User: How can a small helical protein grip a site where proline-rich loops offer few hydrogen-bond donors, beside strands that mix greasy and charged side chains? The target is RimI, a ribosomal protein S18 acetylase from Micromonosporaceae.

Target: MPPAYGRAAGCRVATVWWAGGVTTALIAPAAPVDAGEILTVQRAAYVVEAQRYADPFLPPLTETLEEVRAALADGQVVLAARLGSRLVGSVRARVEGGTAHVGRLSVAPDQQGRGLGGRLLRAVEAACADRVSRFALFTGADSGQNLRLYHRHGYQVVGHRPDPNGIRLALLEKRLTPVADPNGSACG

Starting binder, 88 residues: MSDKLTEKEQKELNEMAEEELKDEGLTDEEKALLKKYAKAMGNWSLEQLDEYMEYVKWYDIDTRQGKLVYSLLEIVKEYKKERRERLQ

Backbone model:
């Protein structure tokens, strides 16, 4: 939204820029052309996890450009967030057997802490909601910020398992509770 | 009985994995990663192997590393199934 008329009057540079500069990242399905930027943001976003667990071989860091392109062609739900022309986040889900398996949630480091991760999570859930009764994901059990994000969005830890490096992974799930339409139609 | 492999069993598993994956063109880094993973996985129960196979299947199977790790899991699972039958 442009700034309120009266707020822009009487100010020169700083007020016009910040008053008109409420810039919101827009989330939409990713296109094949987005693959390079998705990979770039993904690698930047997952460095913190690699450092936390001393593991430079986390899958989001070893995934190649061609593999990102393949995921975009594979019928996975892939969403991208753009701030203007700049891709600043992405998320994926693979739908199988009534479950959406959410992964690769990525936010550019300079855009973290502004709620975009939650917006991407809600968007991918909405994109899958007609096909699933449940969302599932894994994260490192010591990834406190990630755990808090998922908890705020209705996920619960339902188990733990080791990975081959001895890192404890938390399994999280969120079940959908369909709300029936008062006119007797719950879904198509 | 115990899910933990003896040193001899672990060597057998490593050799089986090397033979079954020889045509994948593994880099030295990939060989080291898979050897480390086989050591950890050799000590897992069949249930733990199945659970981690599910994780890889849903989150990582589209990458070369994920495909290699999944293939390794299949090898370890087969080895441990045969081991379980021999110990009965």
């Amino acid at each position: 939204m442009p700034p309120a008329y009266g707020r822009a009057a009487g100010c020169r540079v700083a007020t016009v820029w910040w008053a008109g500069g409420v810039t919101t990242a827009l989330i939409a399905p990713a296109a094949p052309v987005d693959a390079g930027e998705i990979l770039t943001v993904q690698r930047a976003a997952y460095v913190v996890e690699a450092q936390r667990y001393a593991d430079p071989f986390l899958p989001p860091l070893t995934e190649t450009l061609e593999e990102v392109r393949a995921a975009l062609a594979d019928g996975q739900v892939v969403l991208a967030a753009r701030l203007g022309s700049r891709l600043v986040g992405s998320v994926r889900a693979r739908v199988e057997g009534g479950t959406a398996h959410v992964g690769r949630l990525s936010v550019a480091p300079d855009q973290q802490g502004r709620g975009l991760g939650g917006r991407l999570l809600r968007a991918v859930e909405a994109a899958c909601a007609d096909r699933v009764s449940r969302f599932a994901l894994f994260t490192g059990a010591d990834s406190g910020q990630n755990l808090r994000l998922y908890h705020r969005h209705g996920y619960q830890v339902v188990g733990h398992r080791p990975d081959p490096n001895g890192i404890r992974l938390a399994l999280l799930e969120k079940r959908l509770t369909p709300v029936a339409d008062p006119n007797g139609s719950a879904c198509g | 009985m115990s899910d933990k492999l003896t040193e001899k069993e672990q060597k057998e598993l490593n050799e089986m994995a090397e033979e079954e994956l020889k045509d994948e063109g593994l880099t030295d880094e990939e060989k080291a990663l898979l050897k480390k993973y086989a050591k950890a996985m050799g000590n897992w129960s069949l249930e733990q192997l199945d659970e981690y196979m599910e994780y890889v299947k849903w989150y990582d199977i589209d990458t070369r590393q994920g495909k290699l790790v999944y293939s390794l899991l299949e090898i370890v699972k087969e080895y441990k199934k045969e081991r379980r039958e021999r110990l009965q």

Model: It has to fit nonpolar surfaces closely while finding partners for the polar groups it buries. Here the binder's second and third helices meet the target loop around P164, and the stretch leading into its fourth helix reaches the target's strands and the loop bearing F57. All structures and effects on binding are computed predictions, not measurements. Each variant is compared with the reference, the best design so far.

User: Is the binder variant Y52F plus Y59F a predicted gain, loss or neutral change?

Model: A large predicted loss. Both sit in helix 3. Y52 rests against target D163 and P164, while Y59 lies among target H101, V102, L137 and F138 and hydrogen-bonds to H101 and the backbone of A136 and L137. Phenylalanine keeps each ring but lacks the hydroxyl. The variant has no reliable placement, and the two effects cannot be separated.

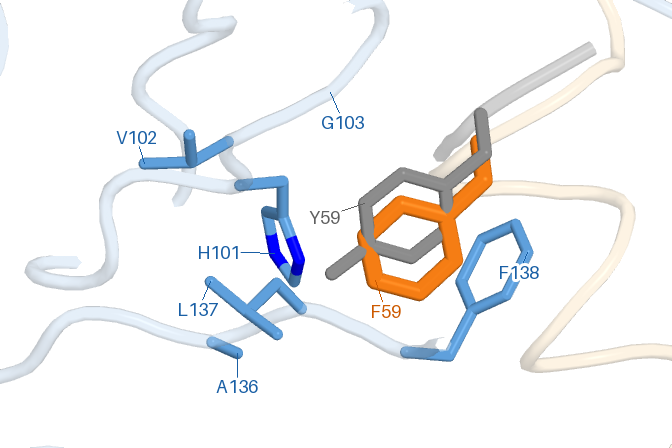
Y59F near target H101, A136, L137 and F138, with the old side chain gray, the new one orange and target residues blue. These views use one predicted model apiece and draw its polar contacts as dashes; the discussion ignores those that don't recur across predictions.

User: Is W58R with Y59N predicted to outperform the reference?

Model: No, it underperforms badly. Binder W58, also in helix 3, lies against target R94, E96 and H101. Two neighboring rings disappear and a positive charge arrives near that arginine. Either could explain why no convincing complex emerges.

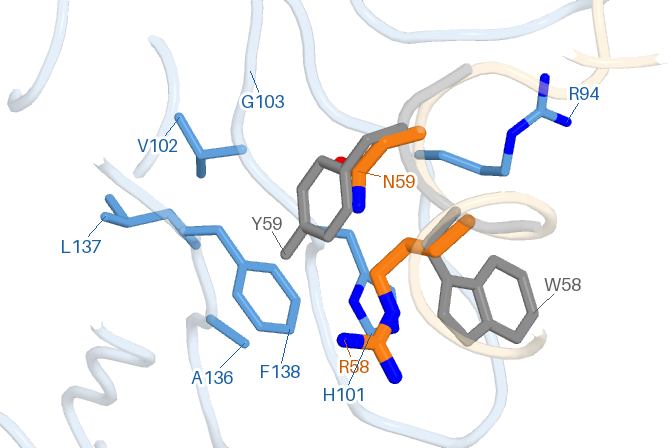
W58R and Y59N laid onto the earlier design's pose, near target R94, H101 and F138.

User: How does Q65R compare in predicted affinity?

Model: It matches the reference closely. In helix 4, arginine keeps glutamine's hydrogen bond to the backbone of target F57 and its packing on target T62. The hydrogen bond to T62 goes, at no evident cost.

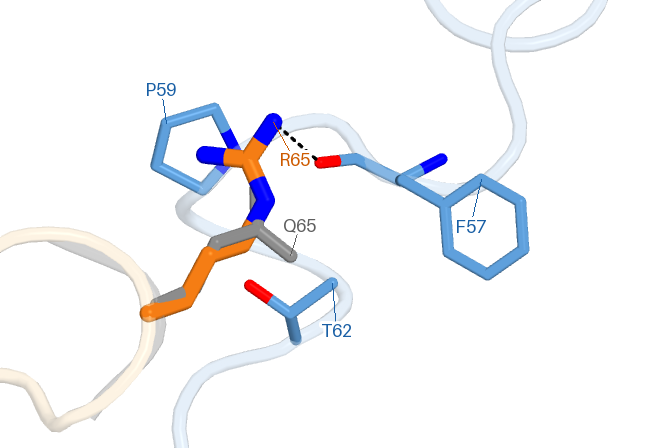
Q65R beside target F57, P59 and T62.

User: How would you label Y59F with R64H?

Model: A predicted loss, with no dependable binding pose. Binder R64, in helix 4, bonds to target E67 through its backbone, which histidine could also do in principle. The missing Y59 hydroxyl is a suspect, but this pair cannot settle that.

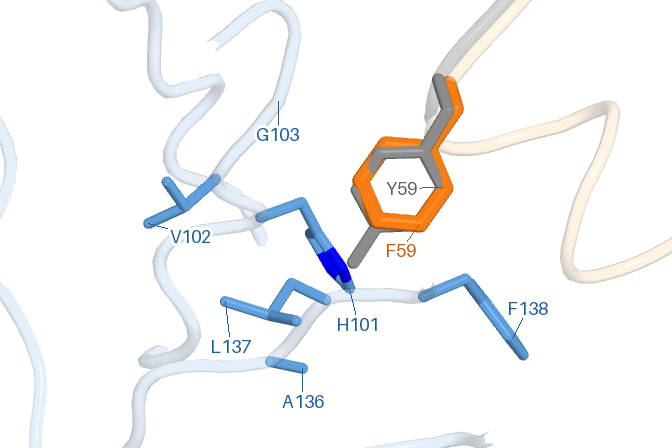
The Y59F substitution of this pair, near target H101, A136 and L137.

User: Does K39R with Q65R beat the reference in the model?

Model: No, they are on par. Binder position 39, in helix 2, has no lasting contact with the target as either residue. R65 again meets target T62 and the F57 backbone.

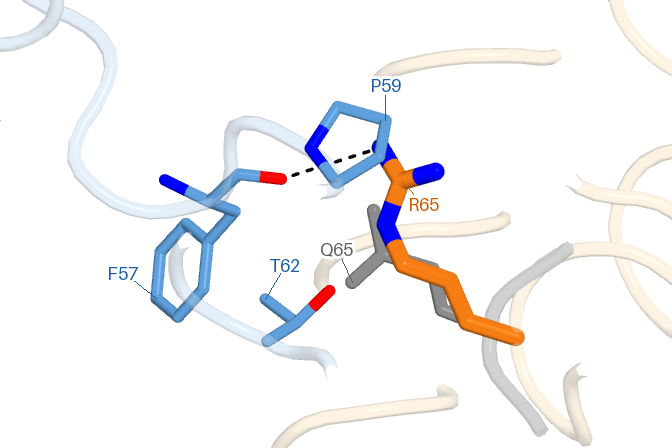
The Q65R substitution of this pair, beside target F57, P59 and T62.

User: Where does Y37F with A40K stand in predicted affinity?

Model: Far short of the reference. Both helix 2 residues press against target P164, and the variant cannot be placed with confidence. A long, charged lysine may crowd the space alanine fills, though the lost tyrosine hydroxyl could also matter.

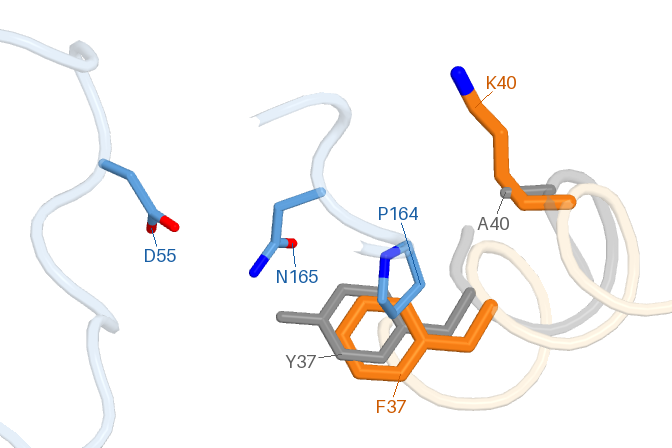
Y37F and A40K near target D55, P164 and N165.

User: Gain, loss or neutral for M41Y?

Model: A large predicted loss. Binder M41, in helix 2, also sits against target P164. Methionine can bend around a proline, whereas a broad, rigid ring probably does not fit. No trustworthy pose remains.

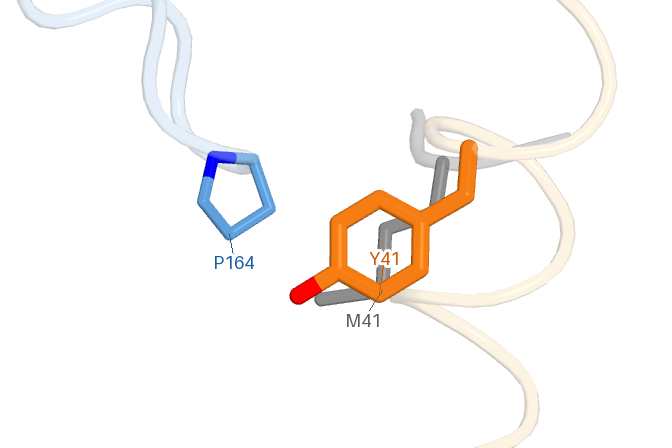
M41Y beside target P164.

User: Is L33M expected to outperform the reference?

Model: No, it performs about equally. Leucine in helix 2 leans on target F57, while methionine makes no consistent contact. That hydrophobic touch seems dispensable in this setting.

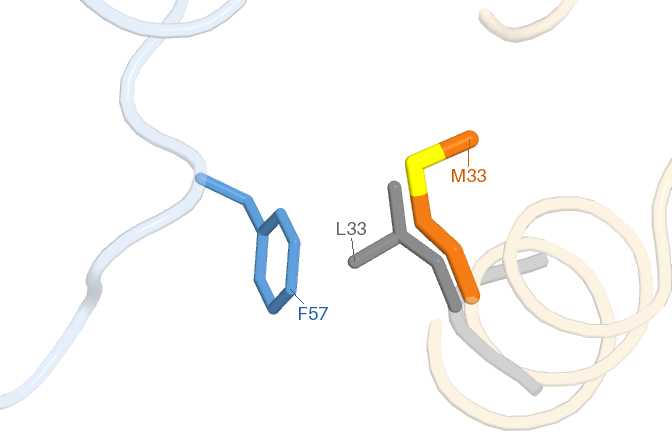
L33M near target F57.

User: How does Y59F alone compare?

Model: It falls short in predicted affinity. The ring still nestles among target H101, V102, L137 and F138, but the hydrogen bonds to H101, A136 and L137 vanish, as does a backbone bond to target R104. This suggests that the hydroxyl helps by satisfying polar groups in the pocket.

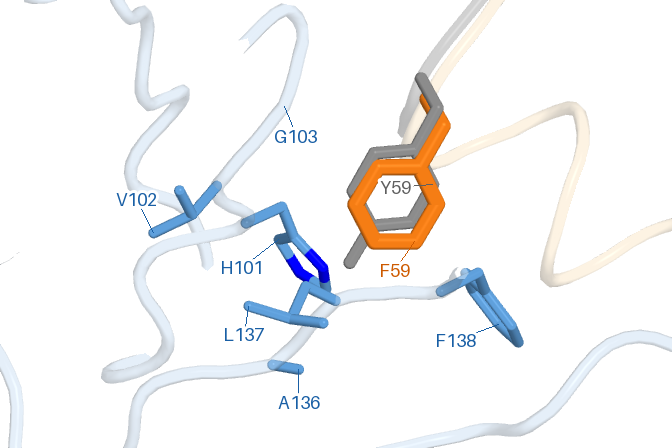
Y59F among target H101, V102, A136, L137 and F138.

User: What label does E51D get?

Model: Neutral, by prediction. The shorter acid in helix 3 preserves both packing and a salt bridge with target R161, so either length seems to serve. Binder Q48 also picks up contact with target P162.

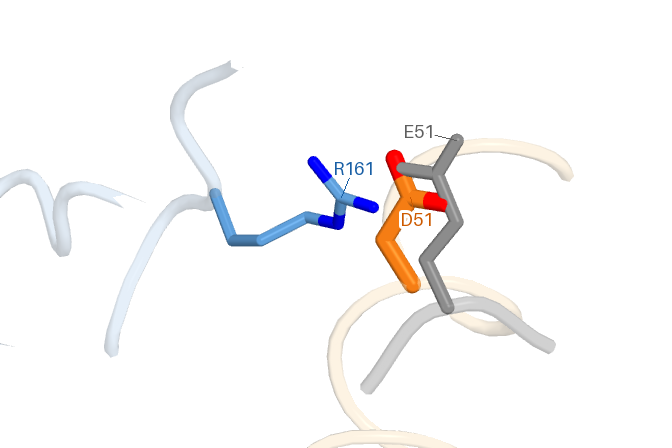
E51D beside target R161.

User: Does D60Y outperform the reference?

Model: No, predicted performance is on par. This position lies in the binder loop after helix 3. Tyrosine keeps aspartate's contact with target P59 but gives up the salt bridge to target R104, which therefore looks optional. Elsewhere, binder Q48 gains target P162 and binder Y59 loses target V102.

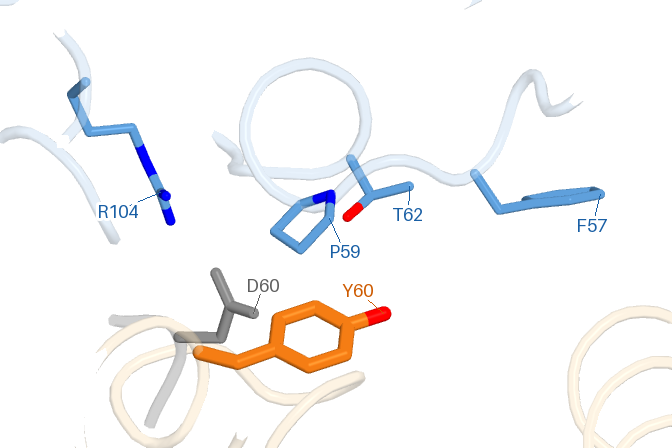
D60Y near target F57, P59, T62 and R104.

User: And how does D60P compare?

Model: Its predicted affinity falls far short, with no credible pose. Losing the charge is an unlikely explanation, since tyrosine is tolerated. More plausibly, proline restricts the backbone and removes its amide hydrogen where the loop cannot accommodate that.

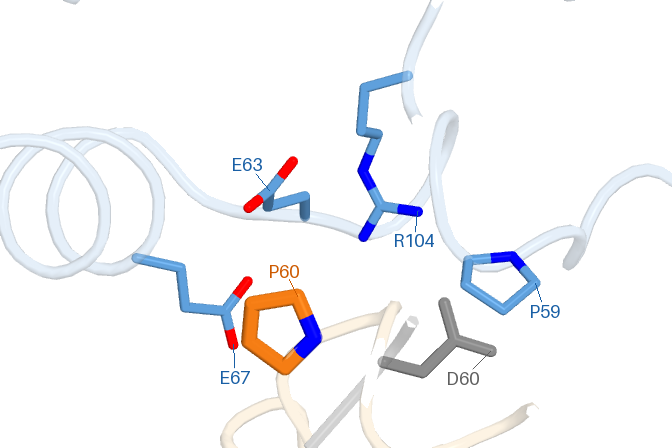
D60P near target P59, E63, E67 and R104.

User: Is L33M together with Q65R a gain, a loss or neutral?

Model: A predicted gain, and it becomes the reference. Binder M33 now rests on target F57, and R65 adds target P59 to its contacts with T62 and the F57 backbone. Binder Y37 gains packing and a hydrogen bond with target D55, and Q48 reaches target P162. Meanwhile, binder Y52 leaves target D163 and binder D60 loses its salt bridge. Each substitution is neutral alone, so the benefit seems to belong to the pair, perhaps through a better seating of the F57 loop.

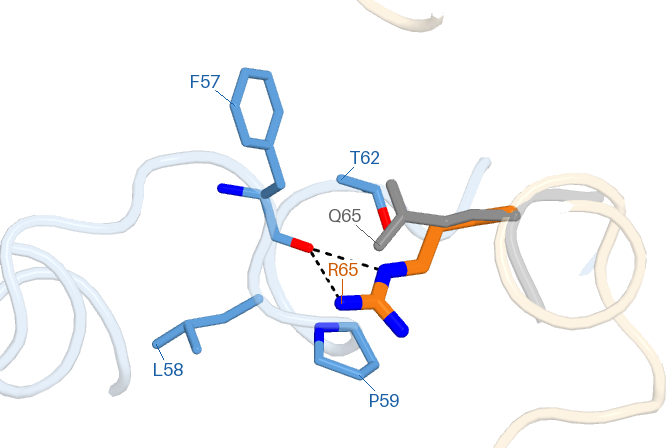
The Q65R substitution of this pair, beside target F57, L58, P59 and T62.

User: Does adding A40G outperform this new reference?

Model: Yes, in the prediction it does, and it is carried forward. Alanine packs against target P164, whereas glycine only grazes it. Binder Y37 gains a hydrogen bond to the backbone of target F57, and Y52 loses contact with target L169. Glycine usually destabilizes a helix, but removing the methyl may let this one settle more favorably. That would also fit the loss in the variant containing A40K.

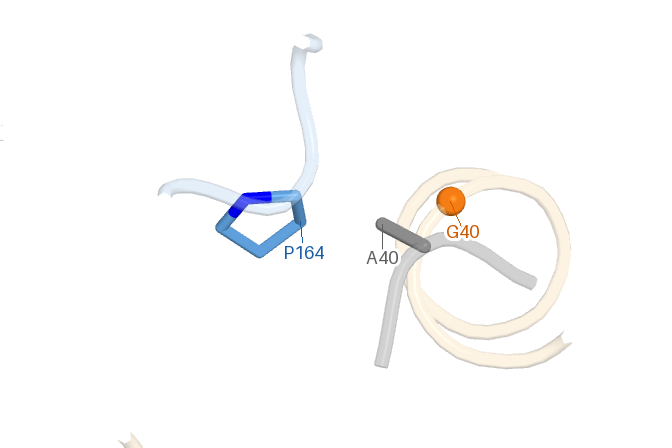
A40G beside target P164.

User: How does E29D with M41I compare?

Model: It falls short in predicted affinity. In helix 2, either acid at position 29 just brushes target F57, and isoleucine still contacts target P164. Binder K36 shifts its packing from target D55 to N165, binder E51 and Y52 lose target P162, and Y52 regains D163. Branched isoleucine may fit less well than methionine, but its effect is not isolated.

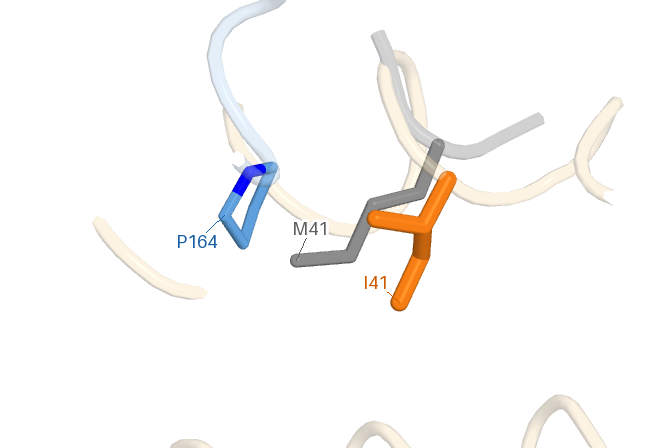
The M41I substitution of this pair, beside target P164.

User: Gain, loss or neutral for K36H?

Model: A predicted loss. From helix 2, lysine packs along target D55 and F57 and hydrogen-bonds to N165 and the backbone of A54. Histidine keeps F57 and N165 but loses A54 and D55, and new packing of binder Y37 on F57 does not compensate. Lysine's reach and positive charge probably suit this acidic spot better.

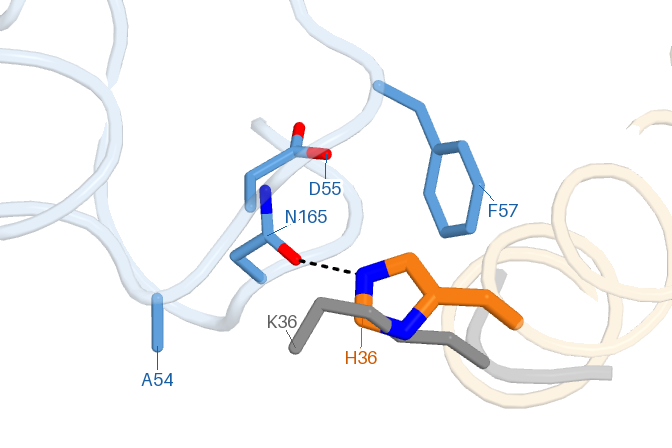
K36H near target A54, D55, F57 and N165.

User: Is I61P predicted to outperform the reference?

Model: Yes, and it becomes the reference. In the binder loop before helix 4, isoleucine has no persistent target contact, and proline only skims target R94. That hardly explains the gain. Proline may stiffen the loop in a useful shape here, unlike at position 60.

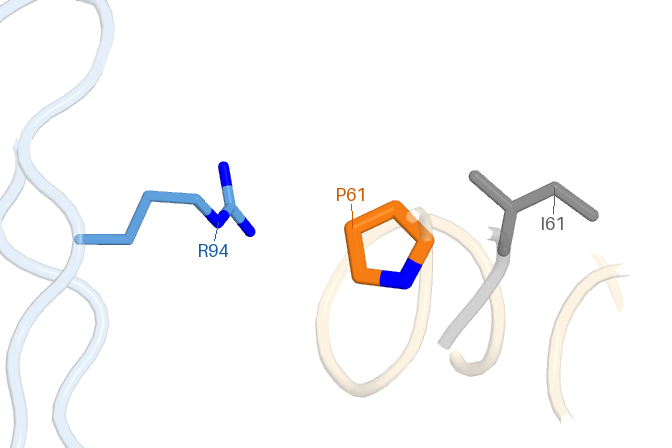
I61P near target R94.

User: Which design is best overall?

Model: The one carrying L33M, A40G, I61P and Q65R. Its predicted binding is far better than the starting design's, and its interface is modelled with confidence.

Final binder: MSDKLTEKEQKELNEMAEEELKDEGLTDEEKAMLKKYAKGMGNWSLEQLDEYMEYVKWYDPDTRRGKLVYSLLEIVKEYKKERRERLQ

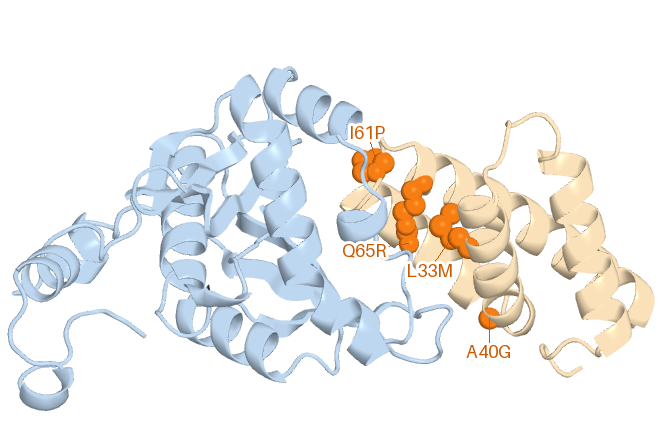
The final complex, with the target pale blue, the binder pale orange and side chains that differ from the start as orange spheres.

User: What does this target want from a binder?

Model: The predictions favor a close, largely nonpolar cradle for target P162 through P164, built from binder Y37, M41, W44 and Y52. Position 40 does best as glycine and 41 as flexible methionine.

On the target's A54 to P59 loop, they favor long side chains and hydrogen-bond donors: binder K36 reaching A54 and D55, Y37 bonding to D55 and the F57 backbone, and M33 combined with R65.

Against the target's strands, they favor aromatics. In the final model, binder Y55 covers target F138 and L169, and W58 lies on H101, A136, F138 and L171. Tyrosine beats phenylalanine at binder position 59 in the starting design, but the final model puts it against target P59, so its early hydrogen bonds are not a fixed requirement.

Binder position 51 accepts either acid, the salt bridge from position 60 appears optional, and proline suits position 61. The predictions argue against proline at 60, histidine at 36, tyrosine at 41, and replacing the rings at 58 and 59 together with arginine and asparagine.